A minibinder against ribose 1,5-bisphosphate phosphokinase PhnN

The surface covered on the target, PhnN from Devosia, comprised its C-terminal helix, the tail beyond it and the neighbouring strands and loops. It was largely nonpolar, with charged residues at its margins.

Target sequence: MLVLVVGPSGAGKDTLINAAKAALAGDDRFVFPRRVVTRAAIAALEDHESVTPEEFALQAANGAYALSWEAHGLSYGLPASIRDDIGAGRVVVMNGSRAMVGAARDAFPGMAVVVIEATPQVRAQRLAGRGRETAAEIAGRLAREVPADIPDAISVDNSGAVDDGISRFLAILRAFPGN

Starting binder, 64 residues: SLKLFIREVKISLFVLKEDDPELRKKALRFNIRWAKREIAKVKDPEDRKRLEEFLEWAESRLAQ

Computed backbone of the complex, before any changes:
Amino acid sequence: MLVLVVGPSGAGKDTLINAAKAALAGDDRFVFPRRVVTRAAIAALEDHESVTPEEFALQAANGAYALSWEAHGLSYGLPASIRDDIGAGRVVVMNGSRAMVGAARDAFPGMAVVVIEATPQVRAQRLAGRGRETAAEIAGRLAREVPADIPDAISVDNSGAVDDGISRFLAILRAFPGN
Amino acid sequence: SLKLFIREVKISLFVLKEDDPELRKKALRFNIRWAKREIAKVKDPEDRKRLEEFLEWAESRLAQ
């Protein structure tokens, strides 16, 4: 089964995925593949492979991706190996984006979408350590966002202590069918 | 096996009961939809019976 994990900046999506990957490392039901992206990996919290646009196009033509999409001038690919993992009844957990959910559901009808959420105030505090804006300025922008509704998504609240968010995320992953 | 999977799901949903009751409901709704799809395509009578019992259990928990 495919599980796409989505979430806005500052919600803690990559932190939860990395913690779950570590906690489930001895559990053969779970697989955490890297996605491919057409730019250099950002070292800190992202776990993906980077290729040039030309390399991506060649790899796509050679059947390297089970799913590919474009967003904001970048190309993204899920490795073709996830088809074998899904066919074996494994739970395949991948970092995703809202832009790919439609195409992913068309390709994998039984898949799950997990949305990592946090309050605008918590997100603003987490983001303020990185930029020129204050937490209050960022929170004002975030509070004015129109929530994008993903039908039948499972929302995980990560507004509190990160360990509580990790515990919730692990409990949801373990509640998915993995045969 | 399907029997071991059902057991693991019930344990995971029990853990969520006090910590995040809304998340537990969403996980139950997902498993109800999954079970209905599996019942529609399952061929083994014993697996069908297990899925039907699991569906009934999940629906009763969602109602509470």
């Amino acid at each position: 089964m495919l599980v796409l994990v989505v979430g806005p900046s500052g919600a803690g999506k990559d932190t939860l995925i990395n913690a779950a990957k570590a906690a489930l490392a001895g559990d053969d039901r779970f697989v955490f593949p890297r996605r491919v992206v057409t730019r250099a990996a950002i070292a800190a919290l992202e776990d993906h492979e980077s290729v040039t646009p030309e390399e991506f196009a060649l790899q796509a033509a050679n059947g390297a991706y089970a799913l590919s999409w474009e967003a904001h001038g970048l190309s993204y690919g899920l490795p073709a190996s996830i088809r074998d993992d899904i066919g074996a009844g494994r739970v395949v957990v991948m970092n995703g984006s809202r832009a790919m959910v439609g195409a992913a559901r068309d390709a994998f009808p039984g898949m799950a979408v997990v949305v990592i959420e946090a309050t605008p105030q918590v997100r603003a505090q987490r983001l303020a350590g990185r930029g020129r804006e204050t937490a209050a300025e960022i929170a004002g922008r975030l509070a004015r966002e129109v929530p994008a509704d993903i039908p039948d998504a499972i929302s995980v609240d990560n507004s509190g202590a990160v360990d509580d968010g990790i515990s919730r995320f692990l409990a949801i992953l373990r509640a998915f069918p993995g045969n | 096996s399907l029997k071991l999977f059902i057991r693991e799901v019930k344990i995971s949903l029990f853990v969520l009961k006090e910590d995040d009751p809304e998340l537990r409901k969403k996980a139950l709704r997902f498993n109800i939809r999954w079970a209905k799809r599996e019942i529609a395509k399952v061929k083994d009578p014993e697996d069908r019976k297990r899925l039907e019992e699991f569906l009934e259990w999940a629906e009763s928990r969602l109602a509470q």

The binder's first helix lay along target residues Ala171 to Pro177, while its second reached across to the strand bearing target Ile154 and Val156. Each mutant was made from the incumbent, the best design so far, and compared with it. All structures were predicted and all outcomes computed from their interfaces, with nothing measured.

1. With Phe5Ile and Arg33Lys in the binder, the modelled interface deteriorated sharply. Phe5 had rested against target Phe176 and Pro177, and Arg33 against target Asp152. The mutant could not be placed reliably, so its contacts offered no explanation, and neither substitution could be blamed individually.

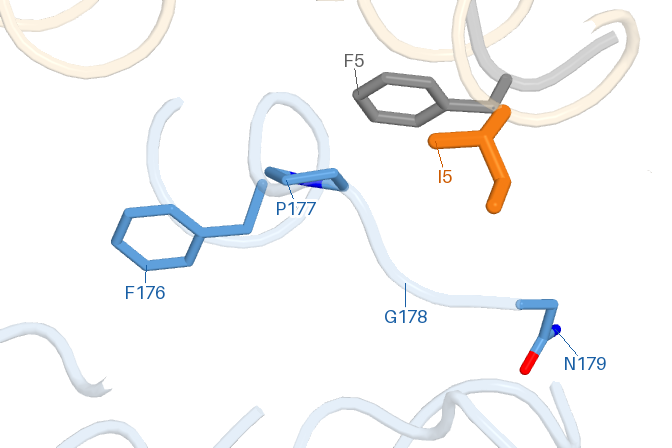
Phe5Ile is shown near target Phe176 and Pro177, with the old side chain gray, the new one orange and target residues blue. Dashes in these pictures mark polar contacts in a single prediction; the text counts only contacts that most of the models share.

2. Leu23Phe, in the second helix, was predicted to diminish binding greatly. Leucine had nestled among target Val156, Arg168 and Ile172, where strand meets helix. No dependable arrangement emerged with phenylalanine, suggesting that a rigid ring was too bulky for this recess, despite being hydrophobic.

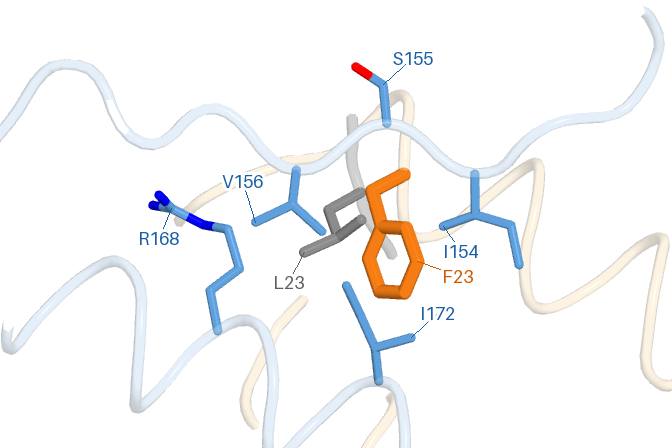
Leu23Phe is shown among target Val156, Arg168 and Ile172.

3. The mutant carrying Val9Ile and Leu13Ala was expected to be a much weaker binder. Both original residues had met target Ala175 from the first helix. Enlarging one and shortening the other may have spoiled the fit around that small side chain, although the new complex was too uncertain to tell.

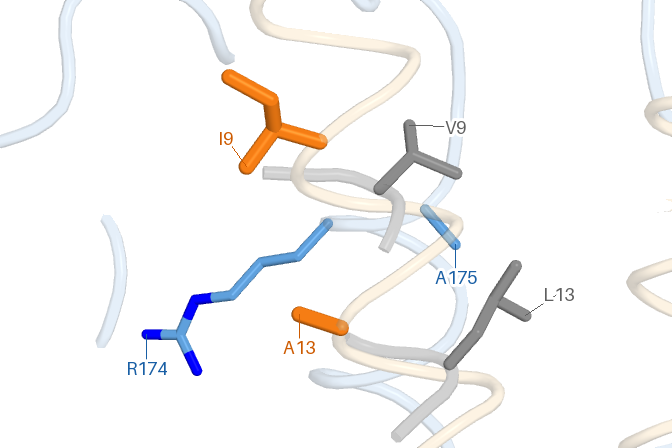
Val9Ile and Leu13Ala are overlaid on the earlier design's pose, beside target Arg174 and Ala175.

4. Val9Gln with Lys26Met was far inferior by the score. Valine had touched target Ala175, and lysine had leaned on target Ile154. Glutamine's amide may have been poorly suited to a nonpolar contact, but without a credible placement its effect could not be separated from that of methionine.

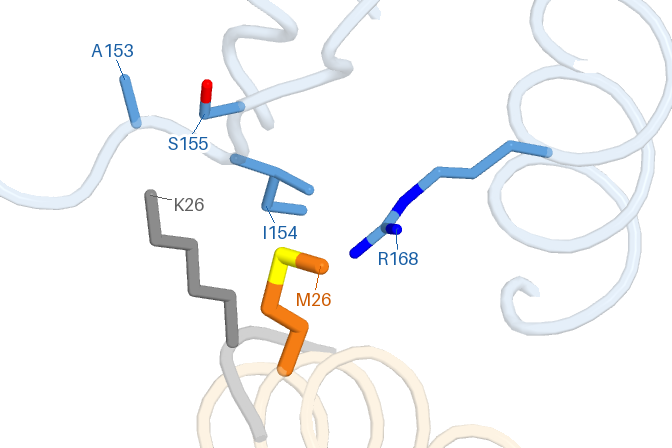
Lys26Met is shown beside target Ala153, Ile154 and Ser155.

5. Asp19Met, at the end of the first helix, was predicted to boost binding greatly. Aspartate had only grazed target Arg168, whereas methionine lay against both Ser167 and Arg168. A flexible nonpolar side chain can cover the hydrocarbon portion of an arginine, which was apparently worth more here than a poorly engaged opposite charge. This mutant became the incumbent.

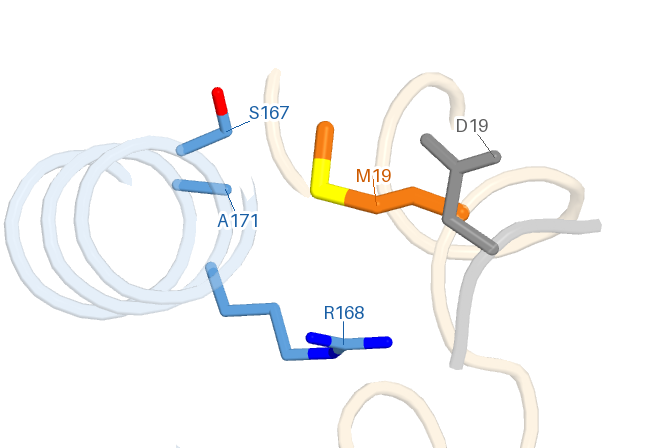
Asp19Met is shown with target Ser167, Arg168 and Ala171.

6. Phe5Asp and Ala27Arg made the design much less likely to bind, by the model. Phe5 had covered target Pro177 and Gly178, while Ala27, in the second helix, had just reached target Ile172 and Ala175. The mutant's position was unresolved. Both substitutions put charge by nonpolar surface, and arginine may also have lacked room.

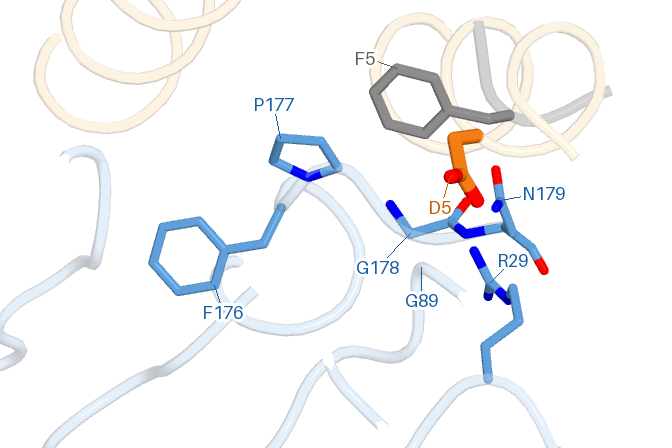
Phe5Asp is overlaid on the earlier design's pose, near target Pro177 and Gly178.

7. Phe30Tyr caused the modelled interface to deteriorate severely. From the second helix, phenylalanine had contacted target Met1, Met111, Ala112, Ile154, Phe176 and Pro177. Tyrosine formed a hydrogen bond to the backbone of target Gly110 but lost Met111 and Ile154, and binder Arg33 parted from target Asp152. Accommodating the hydroxyl probably shifted the ring, at a cost that neither the bond nor a new contact between binder Phe5 and target Phe176 repaid.

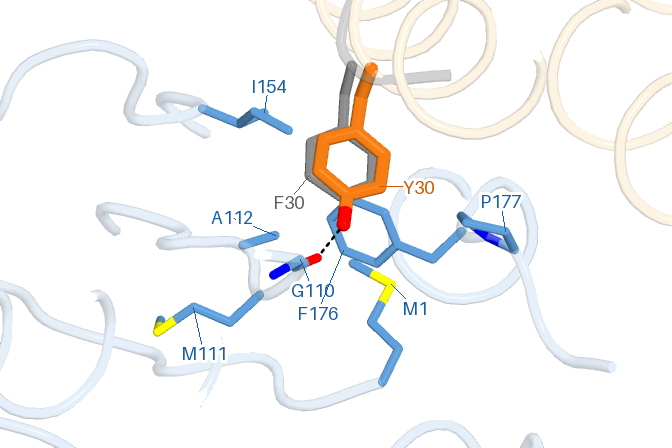
Phe30Tyr is shown among target Met1, Gly110, Met111, Ile154 and Phe176.

8. The combination of Val9Ile and Met19Glu was inferior by the score. Isoleucine kept target Ala175 and added Phe176 and Pro177, while binder Phe30 lost its contact with that proline. Glutamate scarcely reached target Arg168 and gave up Ser167. Its resemblance to the earlier aspartate pointed to lost methionine packing as the cause, though the pair left this unproven.

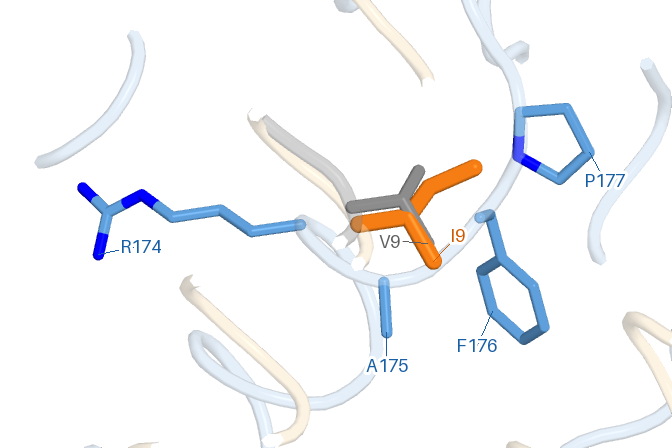
Val9Ile is shown beside target Ala175, Phe176 and Pro177.

9. Leu23Gln with Ala27Gly was expected to give a far weaker binder. No trustworthy geometry remained to compare with leucine's seat among target Val156, Arg168 and Ile172, or alanine's light touch on Ile172 and Ala175. Burying an amide could have been costly, and glycine could have loosened the binder's second helix.

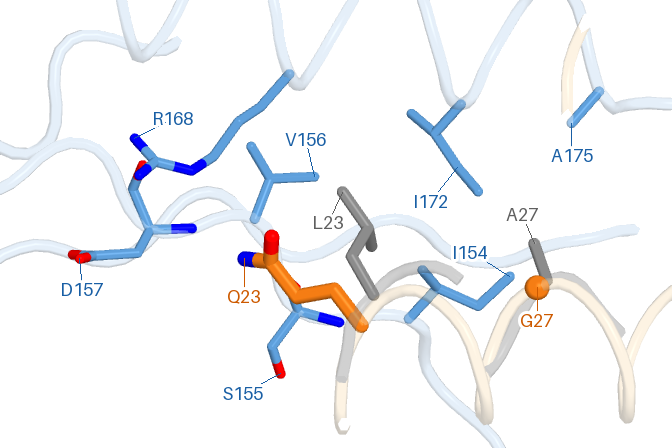
Leu23Gln and Ala27Gly are overlaid on the earlier design's pose, near target Val156, Ile172 and Ala175.

10. With Ser12Ala and Arg24Gln, the modelled interface improved. Alanine gave up serine's hydrogen bond to the backbone of target Arg174 but stayed against Arg174 and Ala175. Binder Leu16 gained target Ile172, and binder Met19 gained target Ala171. Helix-favoring alanine may have let the first helix settle closer, although position 24, which had no persistent target contact in either form, could have contributed indirectly. Both substitutions were carried forward.

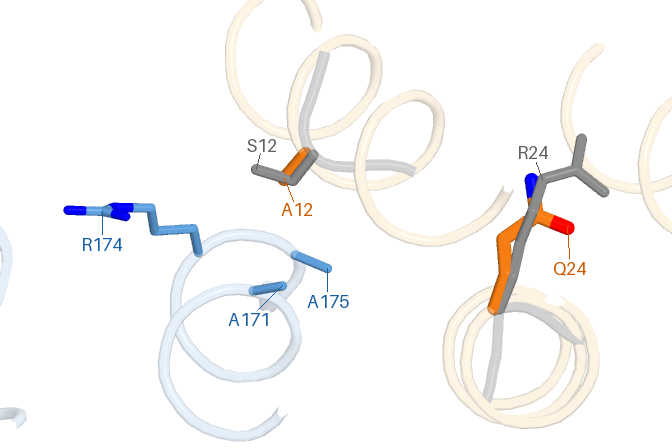
Ser12Ala and Arg24Gln are shown with target Ala171, Arg174 and Ala175.

11. Phe5Tyr and Glu8Pro were predicted to diminish binding sharply. Phe5 had lain along target Pro177 to Asn179, and Glu8 against target Arg29. Tyrosine instead met target Gly63 and hydrogen-bonded to the backbone of Asn62, while proline brushed target Ala60. Binder Lys26 and Phe30 lost target Ile154 and Pro177, respectively. Proline lacks a backbone amide hydrogen and may have distorted the first helix, contributing to this displacement.

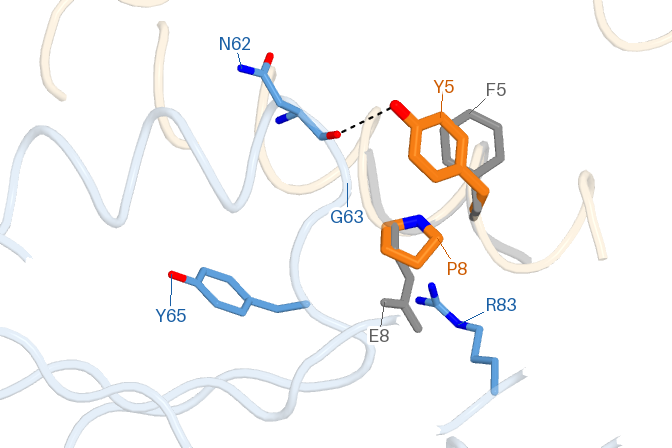
Phe5Tyr and Glu8Pro are shown near target Asn62 and Gly63, with the old binder laid onto the new pose.

12. Arg61Glu, in the third helix, left predicted binding essentially unchanged. Neither side chain engaged the target consistently, which probably explained why the charge reversal was tolerated. Binder Arg37 picked up a contact with target Gly110, but the incumbent was retained.

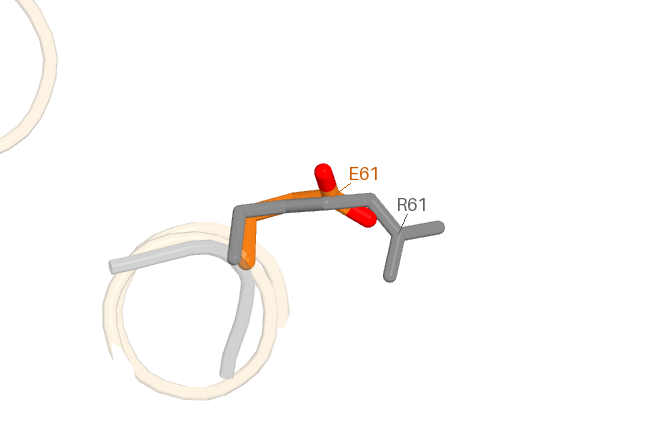
Arg61Glu is shown with no target residue close enough to be drawn.

13. Leu23Thr made the design less likely to bind, by the model. Leucine had bridged target Val156 and Ile172, whereas the shorter, more polar threonine reached only Ile172 and presumably underfilled the recess. Binder Asp20 lost its salt bridge to target Arg168, and binder Val9 lost target Ala175. A new hydrogen bond from binder Lys26 to the backbone of target Ala153 did not compensate.

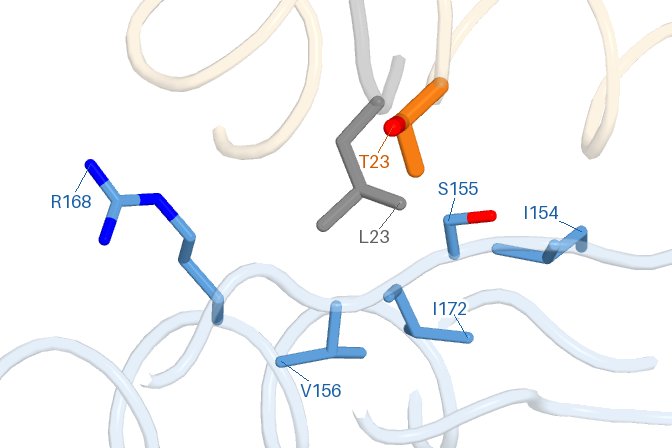
Leu23Thr is shown among target Val156, Arg168 and Ile172.

14. Val9Trp with Leu23Tyr was greatly inferior by the score. Large aromatic groups replaced the valine against target Ala175 and the leucine between target Val156 and Ile172. The binder found no convincing position. Crowding was plausible at either site and would have been consistent with Leu23Phe.

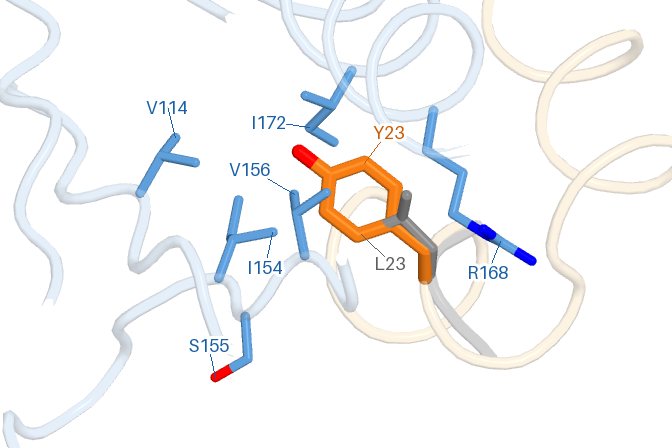
Leu23Tyr is overlaid on the earlier design's pose, near target Val156, Arg168 and Ile172.

15. The mutant carrying Phe5Ile and Lys26Ala was expected to be a stronger binder, and became the incumbent. Isoleucine preserved the contacts with target Pro177, Gly178 and Asn179, and alanine still met target Ile154. Binder Val9 gained target Pro177 as binder Phe30 lost it, and binder Leu13 lost target Ala175. Smaller nonpolar residues evidently sufficed, but the contacts did not clearly explain the gain. Phe5Ile had fared very differently in the first mutant, so its partner substitution or the surrounding sequence mattered.

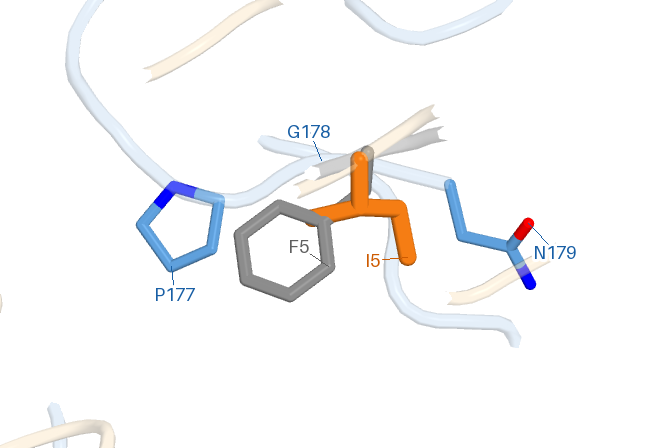
Phe5Ile is shown beside target Pro177, Gly178 and Asn179.

The best design overall combined Phe5Ile, Ser12Ala, Asp19Met, Arg24Gln and Lys26Ala. It was far superior to the start by the score, and its interface was predicted with confidence.

Final sequence: SLKLIIREVKIALFVLKEMDPELQKAALRFNIRWAKREIAKVKDPEDRKRLEEFLEWAESRLAQ

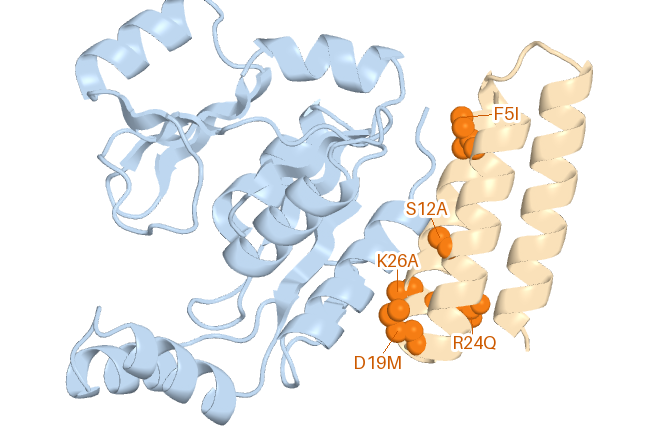
The final complex is shown with the target pale blue, the binder pale orange and the side chains that differ from the start as orange spheres.

Against this target, the predictions favored closely fitted nonpolar side chains on two helices. The clearest preferences were phenylalanine at binder position 30, among target Met111, Ile154 and Phe176; leucine at 23, between target Val156 and Ile172; and methionine at 19, against target Ser167 and Arg168. Binder Ile5, Val9, Ala12 and Leu16 followed the target's helix and tail, and Ala26 faced its strand, though none was tested alone. The best model also held salt bridges from binder Asp20 and Arg33 to target Arg168 and Asp152, respectively, and a hydrogen bond from binder Asn31 to the backbone of target Ala175.

The predictions disfavored aromatic or polar residues at binder position 23, a ring hydroxyl at 30 and acidic residues at 19. Paired substitutions argued more tentatively against charge at 5 or 27, proline at 8 and very bulky or polar residues at 9. Where a new hydrogen bond came at the expense of nonpolar packing, they favored keeping the packing.